The target is 3-hydroxybutyryl-CoA dehydratase from Eubacteriales.

Target sequence: MSLKGIVLKKMEDIKVGDVAYFSKTVTEADIMMFAQLSGDYAPQHVSAEFGKTMMYKSRIAHGMLTAGLICPVLNRLCGDGSVTYSQEIKFKSAVLLNDTVTVRGEVVELIPEENKVKIDVVCRKQGTGPEDRPLILAAFVQKLEITSLDV

Starting nanobody, numbered sequentially along the chain: EVQLVESGGGLVQPGGSLRLSCAASGFKVKYTYMSWVRQAPGKGLEWIGRINGSGSTKYNPSLKSLVTISRDNSKNTLYLQMNSLRAEDTATYYCAKAIFHSIDSGYHFYFDYWGQGTTVTVSS

Here is the predicted structure of the unmutated complex.
């Protein structure tokens, strides 16, 4: 059986040092859709007038919206059949309306006996480098649940 | 139990070459980052380089022309080839299992297991 467009990976397909990126500008539309999806209509996210009163003078994205941008990187590194077994996420800086978030994931350890892969994640805002404060630091453990289709 | 055992040290003349070995047990070297580090007498630790799962290497820029890191996955052994040795390369050389945890260490590699080291003396 073949499902066109699905990329599955086995432990042997994954190497320590593999890197993947994903980048997206977080727009007003994204924030409003996440608010509706999640129910989180807190004014720092959805009220332009409230945003003007904040130190950033702008609305900010939901932390969980921004963290969700990590997922494409995990799929690229571990395949479409992987699931998150565990994660730790630290939010270091706010993501403002219309910031461009770039996610970098790196495979840092393999645990073949458990079909698990450890991923280091850093999310950064446009125009920043390693010496600057990141948006997100995260550590993920992915489990390879689906590694092949019977073909 | 994780163990790392370095070997191959000894006395070598300036300009000479030497290959160090690091036998690993309790884990597979291809499943982690591995590094070489050295400590000259009375000095701090100096990072030499690391190797990843694909065999790609990164070196301390000051040592890049003098060293090559490789491994043999079938023997679970890491190697350090050193060429054109100088008196200042006299040191104890360690291999280490490396972990990269941005969330814990702020973008630096952490070494969770070390060998006991092998001593290289460069002397005429």
């Amino acid at each position: 059986m073949s499902l066109k467009g699905i990329v599955l990976k086995k432990m042997e397909d994954i190497k320590v040092g593999d890197v993947a990126y994903f980048s997206k500008t977080v727009t007003e539309a994204d924030i409003m859709m996440f608010a509706q999806l999640s129910g989180d209509y807190a004014p720092q996210h959805v009220s332009a007038e409230f945003g003007k009163t904040m130190m950033y003078k702008s609305r900010i994205a939901h932390g969980m919206l921004t963290a969700g941008l990590i997922c494409p990187v995990l799929n690229r590194l571990c395949g479409d059949g992987s699931v998150t077994y565990s994660q730790e996420i630290k939010f270091k800086s706010a993501v403002l309306l219309n910031d461009t978030v770039t996610v970098r994931g790196e495979v840092v350890e393999l645990i073949p006996e458990e079909n698990k892969v450890k991923i280091d994640v850093v999310c950064r805002k446009q125009g920043t480098g390693p010496e600057d404060r990141p948006l997100i630091l995260a550590a993920f453990v992915q489990k390879l649940e689906i590694t092949s289709l019977d073909v | 139990e994780v163990q790392l055992v370095e070997s191959g040290g000894g006395l070598v003349q300036p300009g000479g070459s030497l290959r160090l070995s690091c036998a690993a047990s309790g884990f597979k070297v291809k499943y982690t980052y591995m590094s070489w580090v050295r400590q000259a007498p009375g000095k701090g630790l100096e990072w030499i380089g690391r190797i990843n799962g694909s065999g790609s290497t990164k070196y301390n820029p000051s040592l890049k022309s003098l060293v090559t890191i490789s491994r043999d996955n079938s023997k679970n052994t890491l190697y350090l080839q050193m060429n054109s040795l100088r008196a200042e390369d006299t040191a104890t050389y360690y291999c280490a299992k490396a972990i990269f945890h941005s969330i814990d260490s702020g973008y630096h590699f952490y070494f969770d297991y070390w060998g006991q080291g092998t001593t290289v003396t460069v002397s005429s």

Every structure and outcome described here is a model's prediction, and none is an experimental result.

Round 1 tests Y33->H in the binder's CDR1. Against the target, this form is predicted to perform worse than the starting design, which remains the reference, the best design so far. Y33 rests against target V16 and V108 and hydrogen bonds to target E106, whereas the histidine variant has no reliable pose. The shorter histidine may be unable to cover the two valines and still reach the glutamate.

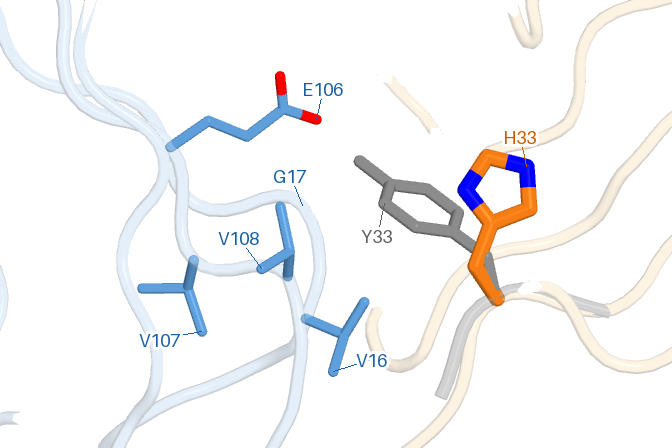
Y33->H is laid onto the reference pose near target V16, E106 and V108, with the old side chain gray, the new one orange and target residues blue. Dashes in these pictures mark polar contacts in a single prediction; the discussion ignores those that don't recur across predictions.

Round 2 turns to G53->Q in CDR2. It hurts predicted binding, and the reference stands. The backbone of G53 hydrogen bonds to the backbone of target V16, and with glutamine the binder cannot be placed with confidence. Such a bond draws two main chains close together, which probably suits glycine because it has no side chain to accommodate.

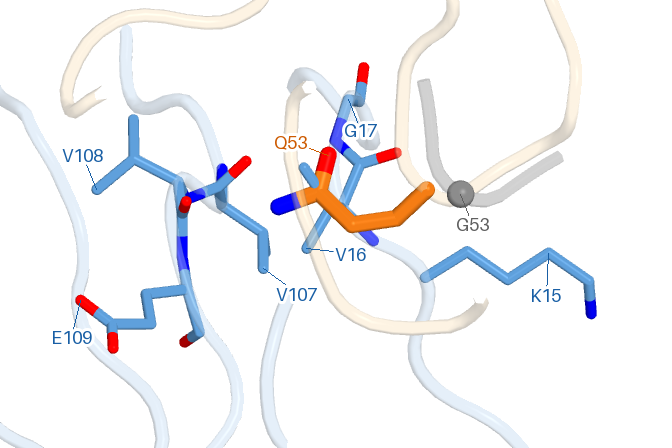
G53->Q is overlaid on the reference pose beside target K15, V16, G17 and V108.

In round 3, the computed effect of G53->V is to weaken binding, so glycine stays. The backbone bond to target V16 again gives way to an uncertain pose. Since hydrophobic valine fails as polar glutamine does, the likely difficulty is lack of room, or a backbone conformation that glycine adopts more easily.

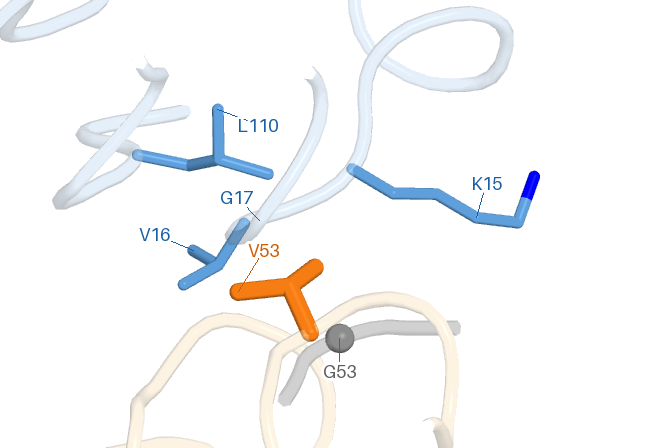
G53->V is set on the reference pose with target K15, V16, G17 and L110.

Round 4 brings T32->F in CDR1, which is expected to leave the binder holding the target less tightly and is dropped. T32 lies against target E109, while the phenylalanine variant yields no dependable arrangement. A large nonpolar ring may be a poor replacement for a small polar residue next to a carboxylate.

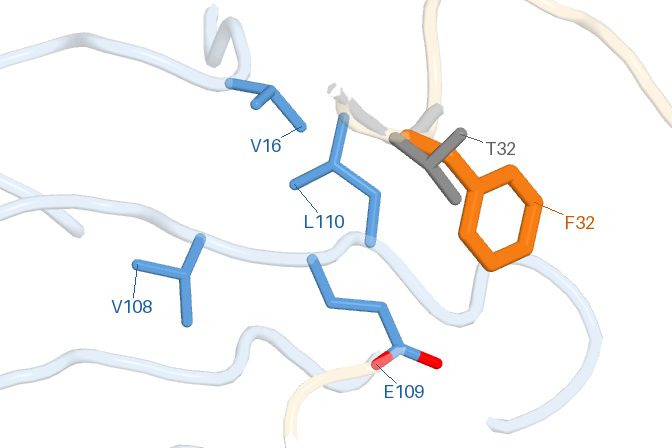
T32->F is shown with target V16, V108, E109 and L110.

If the binder is given S105->Y in CDR3, as in round 5, it is predicted to bind better, and this variant becomes the reference. Neither the serine nor the tyrosine keeps a steady contact with the target, so the contacts do not explain the gain.

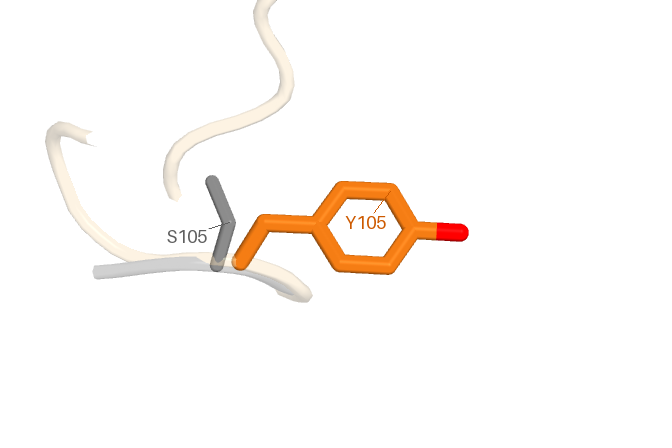
S105->Y is shown with no target residue near enough to be drawn.

In round 6, the S54->G form is modelled to perform worse than the new reference, so serine is kept. S54, in CDR2, only grazes target K15 and V16, yet the glycine variant has no well-defined pose. One possibility is that a second glycine beside G53 makes the loop too flexible to present its backbone to the target.

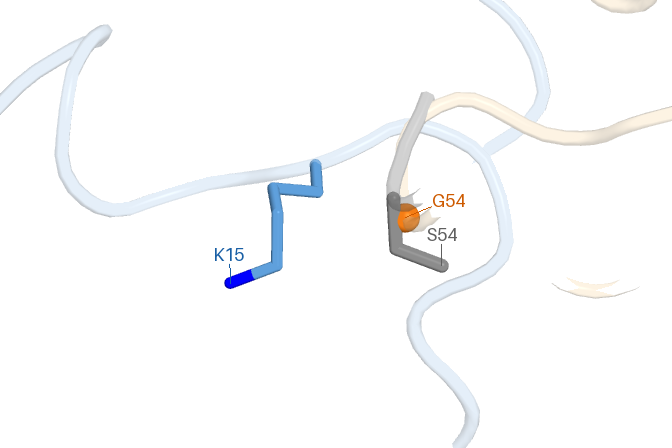
S54->G appears beside target K15.

Consider Y33->I in round 7. It hurts predicted binding badly and is discarded. Where tyrosine touches target V16 and V108 and bonds to target E106, isoleucine gives no trustworthy placement. Isoleucine is hydrophobic, but its side chain cannot form a hydrogen bond. Taken with the histidine result, this suggests that the site favors tyrosine's combination of a broad ring and a far-reaching hydroxyl.

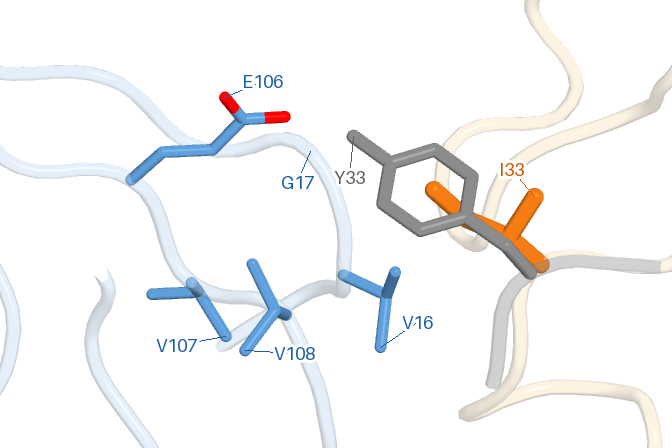
Y33->I is superimposed on the reference pose near target V16, E106 and V108.

What Y107->F does to computed binding in round 8 is weaken it greatly, and the reference is unchanged. Binder Y107, in CDR3, sits against target V122 and hydrogen bonds to target R124. Phenylalanine keeps the ring and lacks only the hydroxyl, so loss of that bond is a plausible cause, although the variant's pose is too uncertain to confirm it.

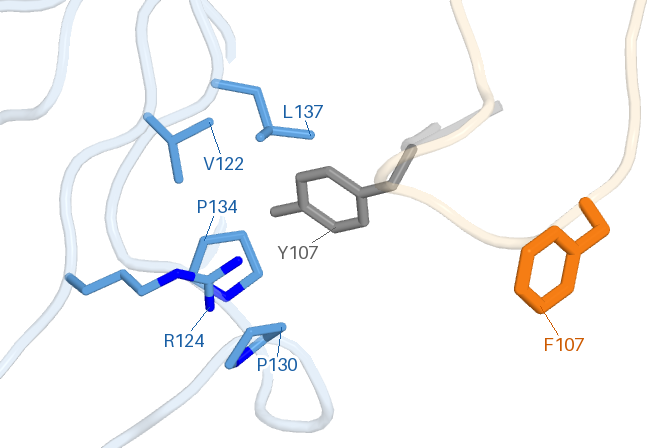
Y107->F is laid onto the reference pose among target V122, R124, P130, P134 and L137.

Round 9 introduces S102->F in CDR3, which is expected to leave the binder attached far less tightly and is rejected. S102 hydrogen bonds to target D120 through both its backbone and its side chain. No convincing pose emerges with phenylalanine, which removes the hydroxyl and may be bulky enough to push the backbone away from the aspartate as well.

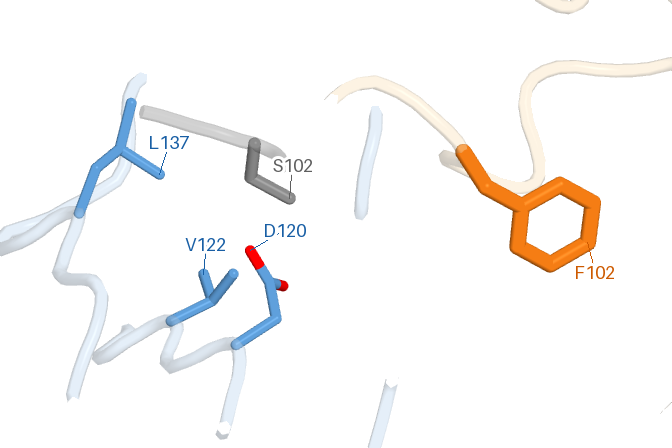
S102->F is overlaid on the reference pose next to target D120, V122 and L137.

Given G53->Y in round 10, the binder is predicted to bind far worse, and glycine is again retained. The backbone pairing with target V16 is replaced by an unresolved pose. Polar, branched and aromatic side chains have now all lost here, which supports the inference that this part of CDR2 needs the small size or conformational freedom of glycine.

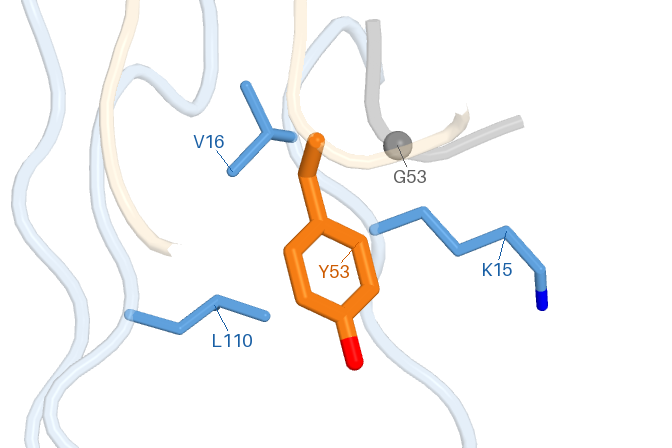
G53->Y is shown with target K15, V16 and L110.

In round 11, the S102->E form is computed to perform far worse than the reference and is set aside. It cannot be positioned reliably, whereas serine bonds to target D120. Glutamate puts a negative charge where a hydroxyl faces a carboxylate, so repulsion may contribute. Neutral phenylalanine also fails, however, so the common cause is more likely the loss of a small hydrogen bond donor.

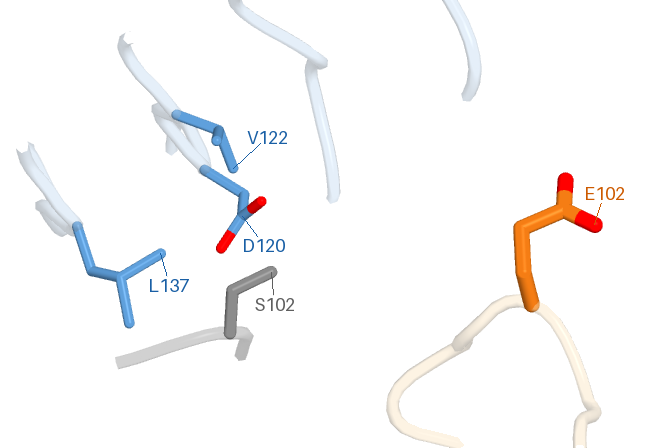
S102->E is set on the reference pose near target D120, V122 and L137.

Round 12 concerns I103->L in CDR3. It severely hurts modelled binding, so isoleucine stays. I103 nestles among target E88, I89, K90, L137 and A138, with a backbone hydrogen bond to K90, while the leucine variant finds no clear position. The two residues are isomers of similar hydrophobicity, which points to shape. Isoleucine branches nearer the backbone and may fit this surface, or brace the loop, better.

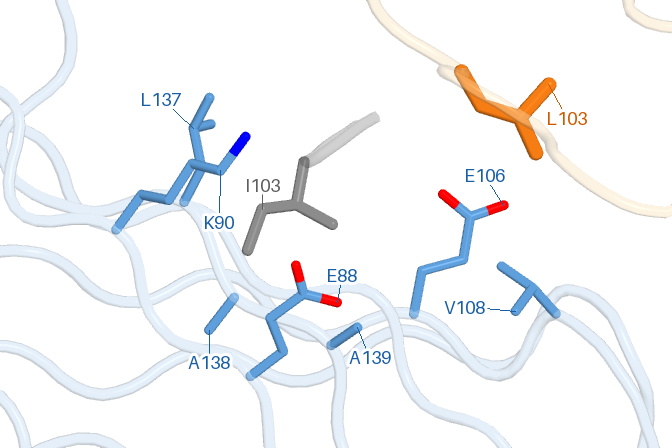
I103->L is superimposed on the reference pose among target E88, K90, L137 and A138.

In round 13, the predicted effect of F100->K in CDR3 is to strengthen binding, and it joins Y105 in a new reference. F100 lies against target V108 and D120. Lysine keeps the V108 contact, runs alongside target E106 and forms a salt bridge with it, despite the nearby positive charge of target R104. Its hydrocarbon stem and charged tip seem well matched to a valine beside a glutamate.

The interface also shifts elsewhere. Binder D104 gains a salt bridge with target K92, and binder Y105 gains contact with target E131 and D132. Meanwhile binder T32 loses contact with target E109, as does binder I103 with target E88 and I89. The improvement may therefore owe something to this wider rearrangement.

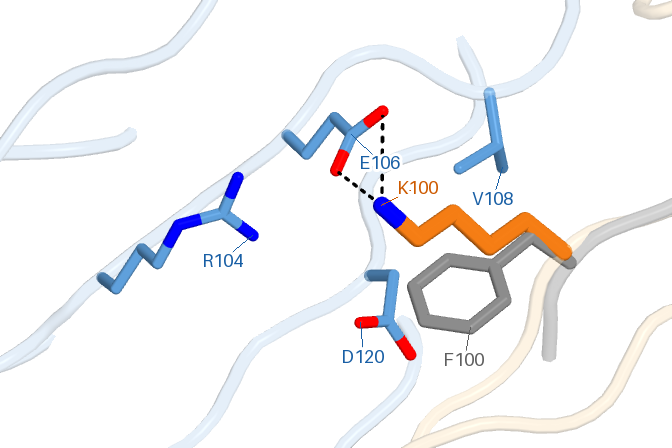
F100->K is shown with target R104, E106, V108 and D120.

Round 14 applies Y105->D, which is expected to loosen the binder's hold and is not carried forward. In the reference, Y105 now leans on target E131, D132 and R133. Aspartate makes no lasting contact, and a new one between binder D104 and target P134 does not compensate. A short acidic side chain offers less surface than a ring and may be repelled by the acidic residues of this target loop.

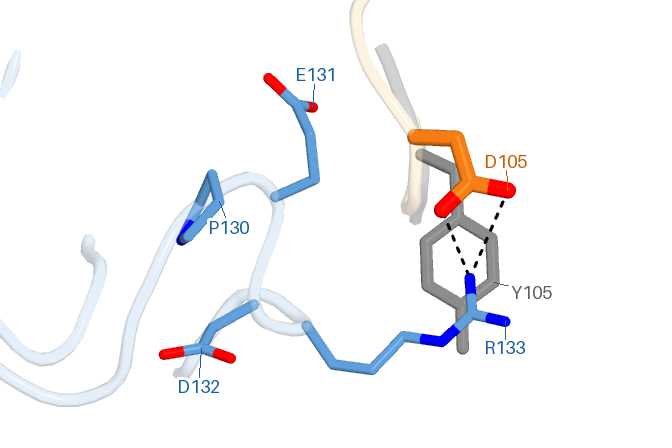
Y105->D appears beside target P130, E131, D132 and R133.

If the binder receives Y31->T in CDR1, as in round 15, it is predicted to bind better, and the mutation enters the reference. Both residues form a backbone-to-backbone hydrogen bond with target L110 and touch target L110 and P112. These unchanged contacts leave the gain unexplained, though they show that the modelled interaction does not need an aromatic ring.

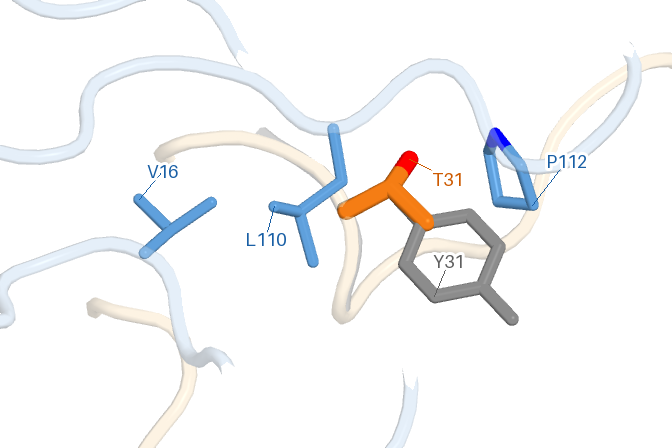
Y31->T is shown with target V16, L110 and P112.

The best design overall combines Y31->T, F100->K and S105->Y. It is predicted to bind far better than the start, and its interface is modelled with moderate confidence.

Final sequence: EVQLVESGGGLVQPGGSLRLSCAASGFKVKTTYMSWVRQAPGKGLEWIGRINGSGSTKYNPSLKSLVTISRDNSKNTLYLQMNSLRAEDTATYYCAKAIKHSIDYGYHFYFDYWGQGTTVTVSS

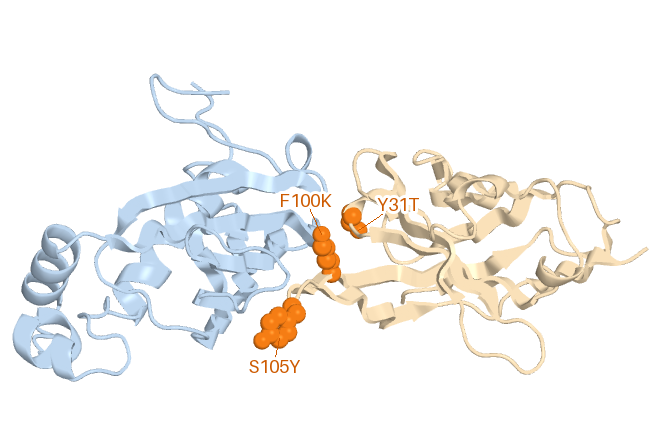
The whole final complex is shown with the target pale blue, the binder pale orange and the side chains that differ from the start as orange spheres.

The predictions favor a binder that pairs backbone with backbone and complements the target's charges. Binder T31, G53 and G106 bond to the main chain of target L110, V16 and P130, respectively, with threonine preferred to tyrosine at 31 and glycine to everything tried at 53. The target's acidic strand residues suit donors and positive charges: binder Y33 and K100 meet E106, binder K97 meets E109, and the small hydroxyl of binder S102 meets D120. On the target's loops, acidic binder D104 pairs with K92, and aromatic binder Y105 covers E131 to R133.

The predictions also favor keeping binder S54, I103 and Y107, where even modest substitutions lose ground, although none is among the final design's steady contacts. The changes to avoid in the binder are a side chain at 53, a bulky ring at 32 or 102, an acid at 102 or 105, and loss of the tyrosine hydroxyl at 33 or 107.